# Designing a minibinder against the VapC ribonuclease aq_1901

The target is aq_1901, a VapC ribonuclease from Aquifex aeolicus.

Target sequence: MKLLDTTVLLDFLSGEEEKVETIEQFFEELSQKGEKLFVPEEVIIELVYFLEHGYKWEREDIYEVVETILNDELFNVELKPFIREAIKLYSKRQGTFLDCLKSVKAKKMGIKEVVSFGRRFKKLGFKTVNPYEES

The starting design is a 79-residue minibinder that meets it with two helices.

Starting sequence: MMSRKALEKELKKLRKQLRKLKREQSNEVFEFMDLLYENPDNPEKYEKIAEEMEATGEYYQPMIKAVEKAIEKVEKELE

Predicted complex (target, then binder):
């Protein structure tokens, strides 16, 4: 098993034809061997960020691509159920992908309150606790 | 009205242009990734790099979409 870096995924999804073809061939060779690629959650976080801000992809297109990665047997994606739920919230514009992922993790633990200086988590259903506000 | 051979030549030209634009954009994005990770101590630099990355996306995306649309038109005429 090999670690998959974000730059390879970015070129696979948005690169020029020759680079895409090279990467496809490499992925096909791995699949034929039964070898998998490890995809840490950090790689998915980076992928979403650079697709949106570097390549100007719409969130719906980013959602579809991440879902495709999650469903492909070549990719051993870390924390797959959390990422699947988080990308759905992200596509509904509930927050950045990172905030959506934090929210999904916290909700899985039954956490309902967030200690934060911002108000970003209110849309994600948390009660915000601001340390600077007096009780 | 363009002949089939003229359309095929134009399509080849457009595909070459698309490859060049996409290669340039990818190179810029990877450069911004490197710069973002190499400058952890300077928040003003982060903000400026992020602004430049957004501007690069705004520069390339309309050109790429225009070439893609032109390719689509030529492909439909070749059907």
């Amino acid at each position: 098993m090999k670690l998959l870096d974000t730059t390879v995924l970015l070129d696979f999804l948005s690169g020029e034809e020759e680079k895409v073809e090279t990467i496809e061939q490499f992925f096909e060779e791995l699949s034929q061997k039964g070898e998998k690629l490890f995809v840490p959650e950090e790689v998915i976080i980076e992928l979403v960020y650079f697709l949106e801000h570097g390549y100007k992809w719409e969130r719906e297109d980013i959602y579809e691509v991440v879902e495709t990665i999650l469903n492909d047997e070549l990719f051993n994606v870390e924390l797959k159920p959390f990422i699947r739920e988080a990308i759905k919230l992200y596509s509904k514009r509930q927050g950045t992908f990172l905030d959506c992922l934090k929210s999904v993790k916290a909700k899985k633990m039954g956490i309902k309150e967030v200690v934060s200086f911002g108000r970003r988590f209110k849309k994600l259903g948390f009660k915000t606790v601001n340390p600077y506000e007096e009780s | 009205m363009m002949s089939r051979k003229a359309l095929e030549k134009e399509l080849k030209k457009l595909r070459k242009q698309l490859r060049k634009l996409k290669r340039e954009q990818s190179n810029e994005v990877f450069e911004f990734m490197d710069l973002l990770y190499e400058n952890p101590d300077n928040p003003e630099k982060y903000e400026k790099i992020a602004e430049e990355m957004e501007a690069t996306g705004e520069y390339y995306q309309p050109m790429i979409k225009a070439v893609e649309k032109a390719i689509e038109k030529v492909e439909k005429e070749l059907e």

The target site is mostly helical. One part runs from T6 to K19 and includes the loop residues G15 and E16. The other comprises E46, Y49, F50, H53, G54, Y55 and the loop residue K56.

All structures and binding effects described here are computed, not measured. Mutations are always in the binder, and each mutant is built on and compared with the baseline, the best design so far.

## Contacts around the target's E46 to K56

Q: Helix 2 residue A50 grazes target Y49, and G57 grazes target G54 and K56. What follows from A to H at position 50 and G to A at position 57?

A: Predicted affinity increases, and this becomes the baseline. H50 hydrogen-bonds to target Y49 and packs against it and H53, while A57 rests on target Y55 and K56. Both may fill spare room.

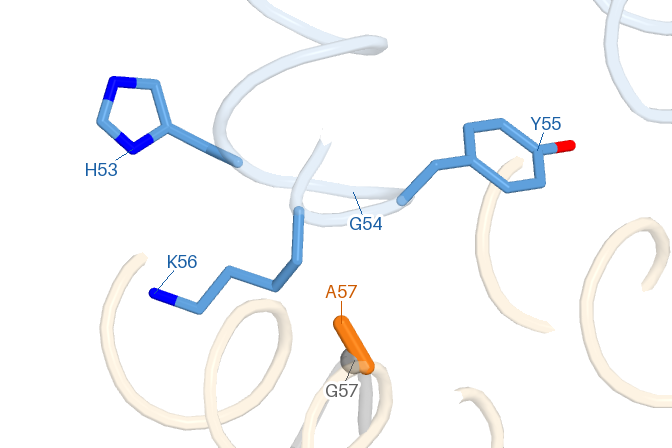
G to A at position 57 near target H53 to K56, with the old side chain gray, the new orange and target residues blue. Only one of the repeated predictions is pictured each time, with dashes for its possible hydrogen bonds; only those that persist from model to model count as bonds in the text.

Q: Y37 in helix 1 hydrogen-bonds to target E46, and A57 touches target Y55 and K56. How do Y to L at position 37 and A to V at position 57 fare?

A: The mutant scores far below the baseline, with no reliable bound arrangement. Leucine cannot make the hydrogen bond, and branched valine may crowd the target.

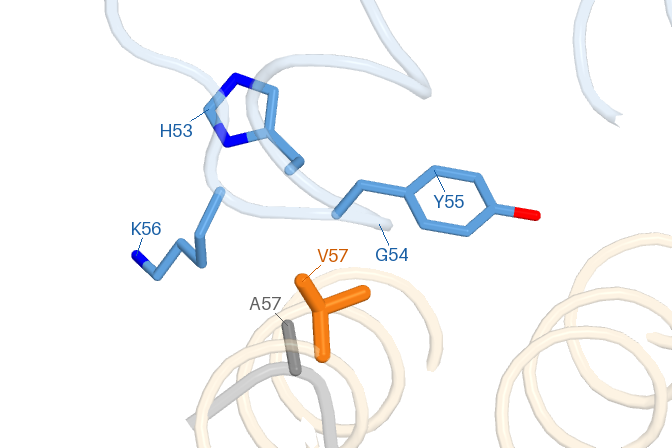
A to V at position 57, overlaid on the baseline pose, near target H53 to K56.

## The middle of helix 1

Q: K22 lies against target G15 and E16, and V29 against target G54 and Y55. What about K to G at position 22 and V to I at position 29?

A: Binding is predicted to be far worse, and the placement becomes uncertain. Glycine removes a side chain and may loosen the helix, while isoleucine may be too large.

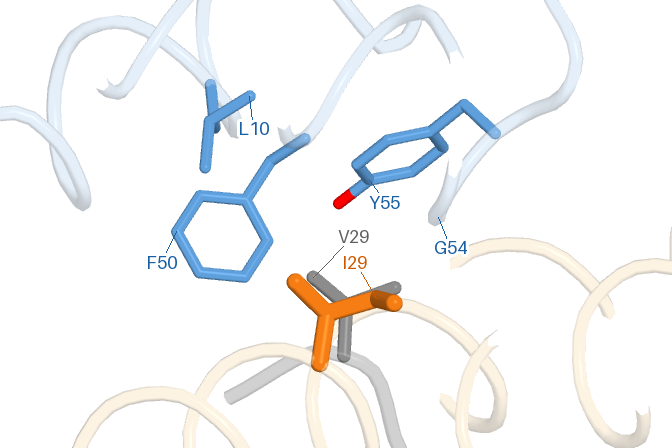
V to I at position 29 beside target L10, F50, G54 and Y55.

Q: Next to V29, F30 covers target T7, L10 and D11. What happens with V to K at position 29 and F to K at position 30?

A: Predicted affinity decreases sharply, and no dependable complex emerges. Burying charges in place of nonpolar packing is probably costly.

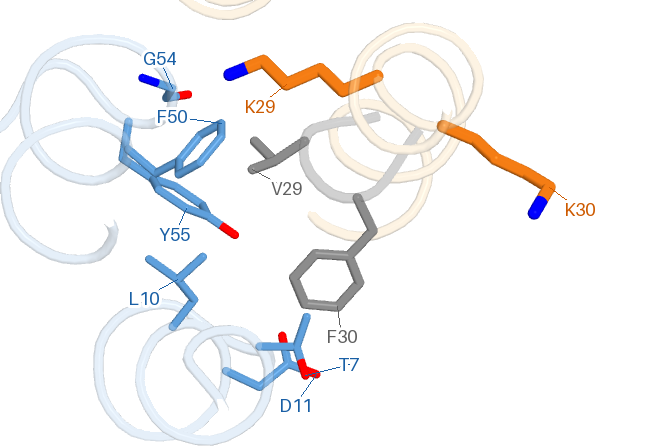
Lysines at positions 29 and 30, overlaid on the baseline pose, near target L10, F50 and Y55.

Q: V29 meets target G54 and Y55, and L36 meets target F50. How about V to H at position 29 and L to N at position 36?

A: These are expected to reduce affinity greatly, leaving the binding mode unresolved. Polar side chains likely suit this aromatic surface poorly.

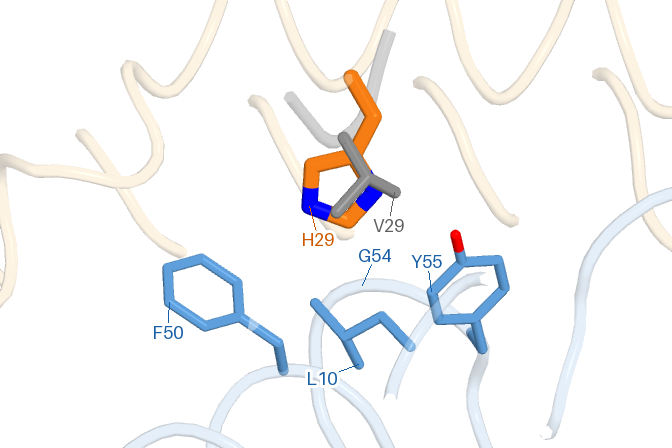
V to H at position 29, overlaid on the baseline pose, near target F50, G54 and Y55.

## The flanks and center of the interface

Q: In helix 2, Y46 has no lasting target contact and Q61 leans on target Y55. What comes of Y to F at position 46 and Q to S at position 61?

A: The pair is predicted to improve binding and is carried forward. F46 brushes target Y49, while S61 hydrogen-bonds to the backbone of target Y55 and touches K56. Together these may outweigh binder Q25's lost hydrogen bond to the backbone of target G54.

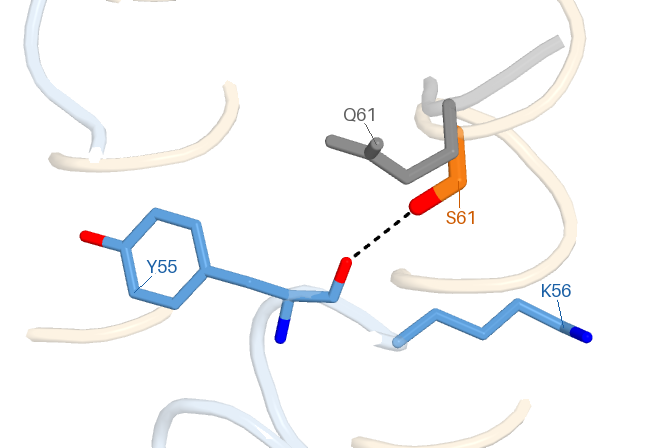
Q to S at position 61 beside target Y55 and K56.

Q: F30 covers target T7, L10 and D11, and M33 reaches target T7 and F50. What do F to H at position 30 and M to W at position 33 do?

A: They are predicted to impair binding severely, and the binder has no convincing position. Histidine may be too polar here, or tryptophan too bulky.

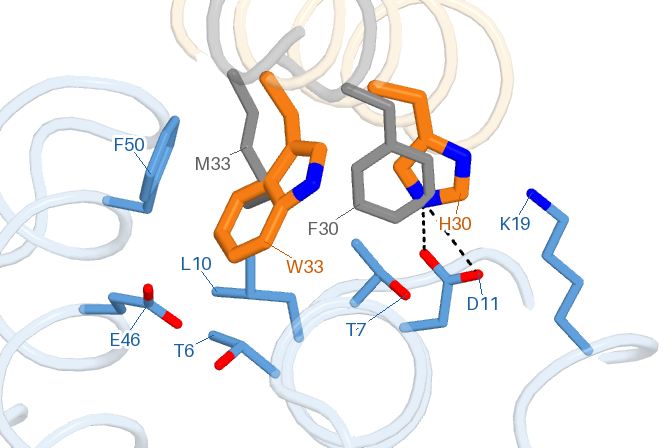
F to H at position 30 and M to W at position 33 near target T7, L10, D11 and F50.

Q: M53 in helix 2 nestles among target Y49, F50, H53 and G54, while F30 lies over target T7, L10 and D11. What about F to L at position 30 and M to T at position 53?

A: This mutant falls far below the baseline, without a trustworthy docking. Both replacements are smaller and may leave gaps.

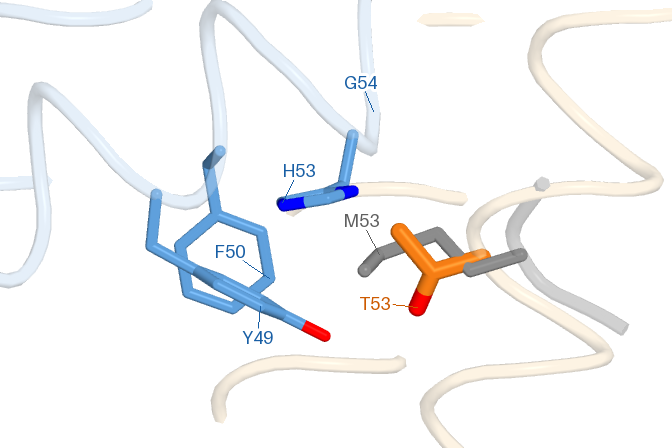
M to T at position 53 among target Y49, F50, H53 and G54.

Q: In helix 1, R19 touches target E16 and E18, and R23 forms a salt bridge with E16. How do R to Y at position 19 and R to L at position 23 compare?

A: Predicted affinity decreases. Y19 keeps both contacts and hydrogen-bonds to target E18, but L23 only packs against E16. Losing positive charge beside these glutamates plausibly explains the drop.

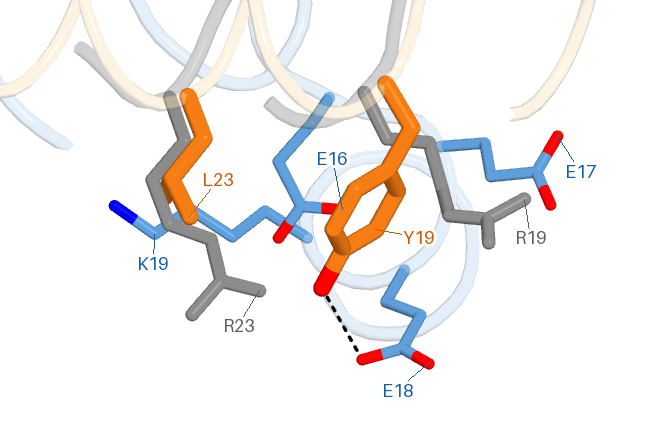
R to Y at position 19 and R to L at position 23 near target E16 and E18.

Q: V29 contacts target F50, G54 and Y55, and M53 contacts target Y49, F50, H53 and G54. What results from V to D at position 29 and M to K at position 53?

A: The mutant is predicted to bind far worse and finds no credible fit. Both charges would probably be shielded from water against the target's rings.

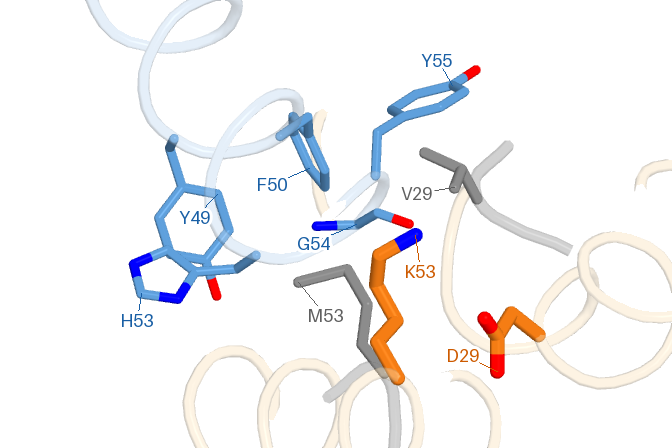
V to D at position 29 and M to K at position 53, overlaid on the baseline pose, near target F50 and G54.

## Around the target's D11, E16 and K56

Q: K22 touches target G15 and E16, and F30 spans target T7, L10 and D11. What follows from K to R at position 22 and F to L at position 30?

A: It scores below the baseline. R22 retains only target E16, and L30 only T7. Binder Y37 gains packing on target E46, but binder R19 leaves E18 and S26 loses its hydrogen bonds to target D11 and Y55. Leucine seems to cover less than the ring. Since a bound pose survives here, threonine at 53 probably contributed to the earlier, larger loss.

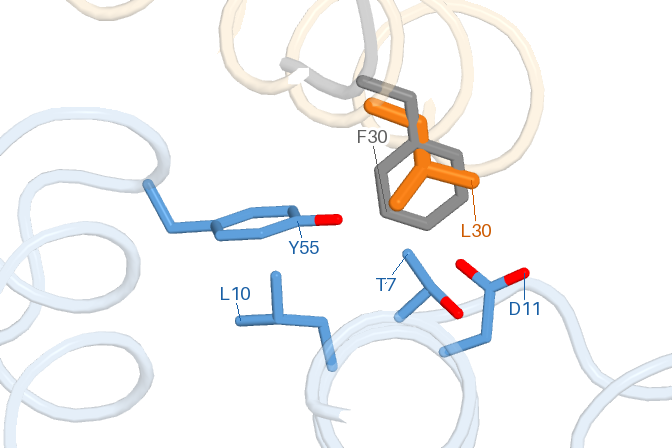
F to L at position 30 beside target T7, L10 and D11.

Q: A57 packs against target G54 and K56, and E58 forms a salt bridge with K56. What about A to G at position 57 and E to A at position 58?

A: Predicted affinity is essentially unchanged, and the baseline stays. Both new residues merely skim the target. Binder R19 also leaves target E16 and E18, and S26 loses its bond to D11. The contacts do not explain the tie.

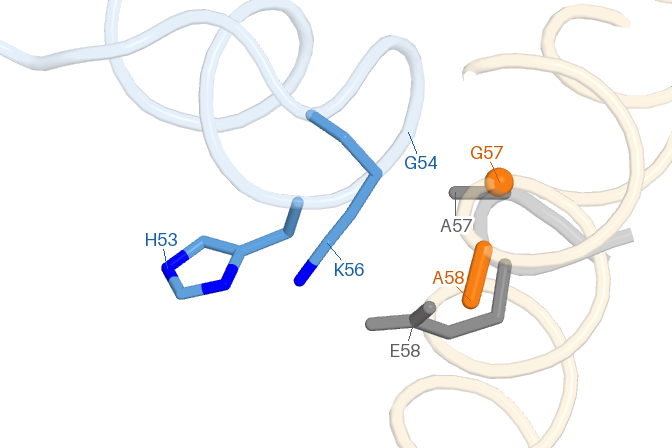
A to G at position 57 and E to A at position 58 near target G54 and K56.

Q: S26 in helix 1 hydrogen-bonds to target D11 and Y55, loop residue D41 has no stable contact, and E58 pairs with target K56. What comes of S to R at position 26, D to G at position 41 and E to D at position 58?

A: The trio is expected to enhance affinity and becomes the baseline. R26 forms a salt bridge with target D11, D58 keeps the one with K56, and G41 stays clear. The new charge pair may outweigh R26's closeness to the positive target K19 and some lost packing by binder R19, K22 and R23, though no mutation is isolated.

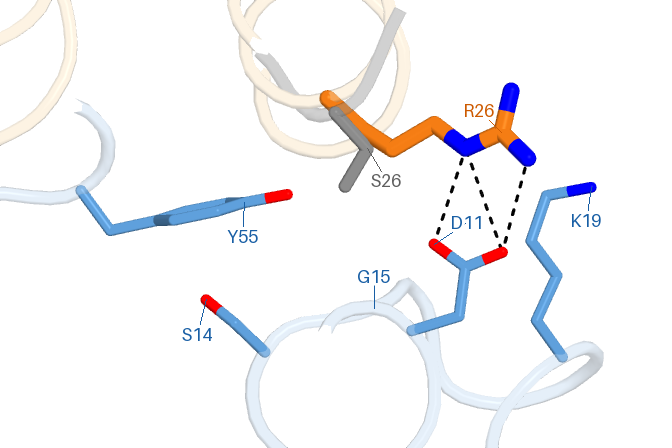
S to R at position 26 near target D11, K19 and Y55.

Q: K22 touches target E16, while E54 in helix 2 hydrogen-bonds to target H53 and forms a salt bridge with K56. How do K to N at position 22 and E to H at position 54 fare?

A: Predicted affinity decreases steeply, with no well-defined complex. Each mutation removes a charge that complements its target neighbor, a likely cause.

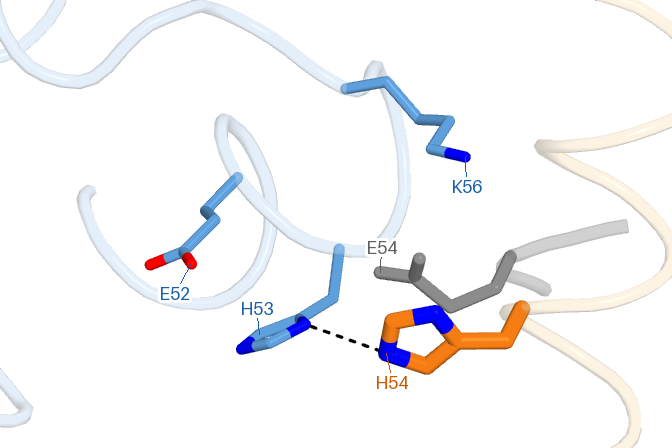
E to H at position 54 near target H53 and K56.

## From helix 1 across to helix 2

Q: In helix 1, R15 makes no consistent contact and Y37 hydrogen-bonds to target E46. What do R to K at position 15 and Y to H at position 37 bring?

A: The mutant is predicted to bind better and takes over as baseline. H37 keeps the bond to target E46, and K15 remains out of contact. The contacts offer no clear reason for the gain.

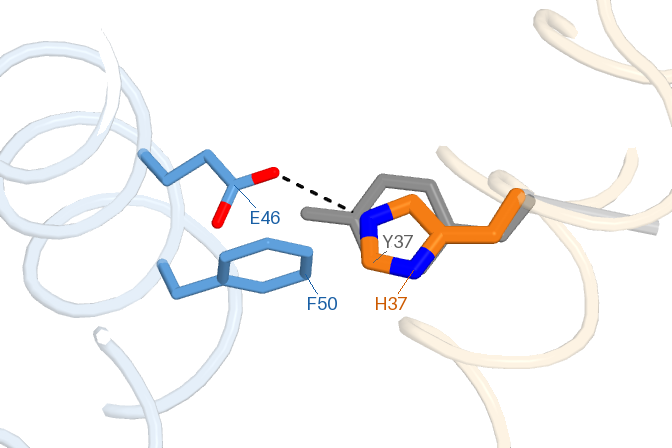
Y to H at position 37 near target E46 and F50.

Q: R19 touches target E16, R26 pairs with target D11, and M53 sits among target Y49, F50, H53 and G54. What about R to D at position 19, R to F at position 26 and M to L at position 53?

A: These are predicted to impair binding greatly. D19 and L53 keep the same neighbors, and F26 packs against target T7 and D11 without a salt bridge. Binder K22 and Q25 regain contacts, but F30 loses target L10 and D11. Stripping positive charge from an acidic surface, and adding an acid, may be responsible.

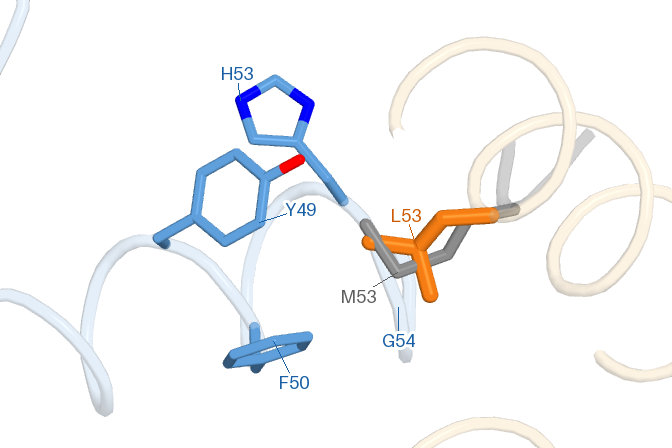
M to L at position 53 among target Y49, F50, H53 and G54.

Q: E54 engages target H53 and K56, and S61 hydrogen-bonds to the backbone of target Y55. What happens with E to G at position 54 and S to D at position 61?

A: It scores far below the baseline, and its placement is doubtful. Glycine gives up the glutamate's interactions, and aspartate cannot donate a hydrogen bond as serine can. Either could matter.

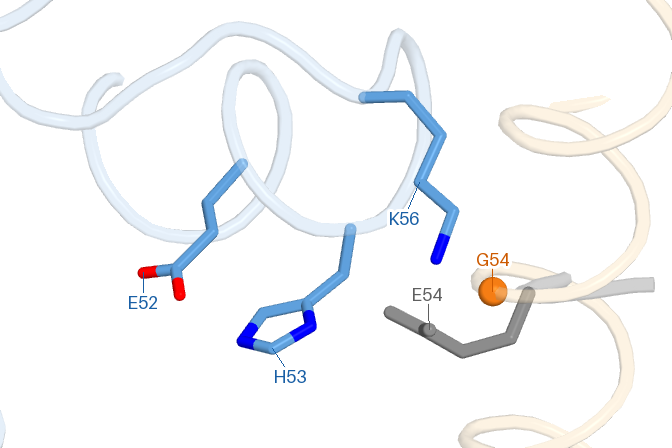
E to G at position 54, overlaid on the baseline pose, near target H53 and K56.

Q: K15 stays off the target, while M53 contacts target Y49, F50, H53 and G54. What follows from K to R at position 15 and M to Y at position 53?

A: A large decrease in affinity is predicted. Neither new residue holds a target contact. Binder S61 loses its backbone bond, and R26 now presses against target K19. The rigid tyrosine probably cannot fit where flexible methionine does.

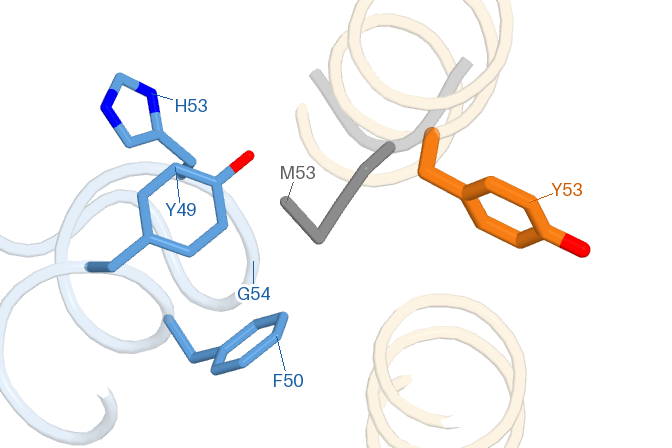
M to Y at position 53 near target Y49, F50, H53 and G54.

## What the target wants

The best design is the baseline that acquires K15 and H37, also carrying R26, G41, F46, H50, A57, D58 and S61. It is predicted to bind far better than the start, with a confidently modelled interface.

Final sequence: MMSRKALEKELKKLKKQLRKLKREQRNEVFEFMDLLHENPGNPEKFEKIHEEMEATADYYSPMIKAVEKAIEKVEKELE

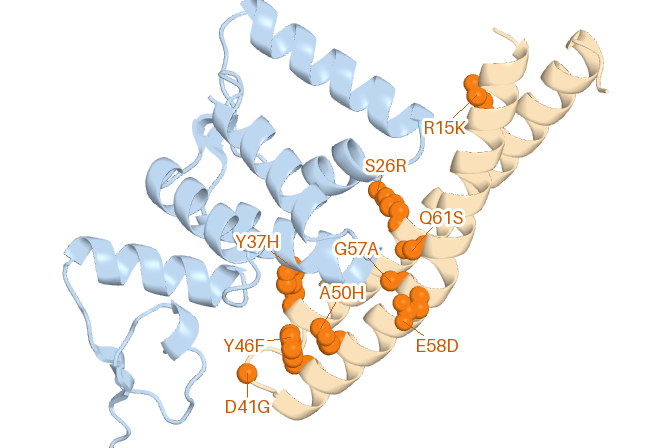
The final complex, with the target pale blue, the binder pale orange and side chains that differ from the start as orange spheres.

The predictions favor a closely fitted nonpolar center: binder V29, M33, L36 and M53 around target F50, and F30 over target T7, L10 and D11. Mutations come in groups, so individual roles remain inferences.

Around that center, they favor positive binder residues at 19, 22 and 23 facing target E16, and R26 facing D11. Binder E54 suits target H53 and K56, whereas the acid at 58 appears more dispensable. Hydrogen bonds from binder H37 to target E46, H50 to Y49 and S61 to the Y55 backbone complete the rim, with a small residue at 57.

The predictions argue against putting charged or polar groups in the center, changing the size or shape of its side chains, and removing the complementary charges that face target D11 and E16 or the glutamate at binder position 54.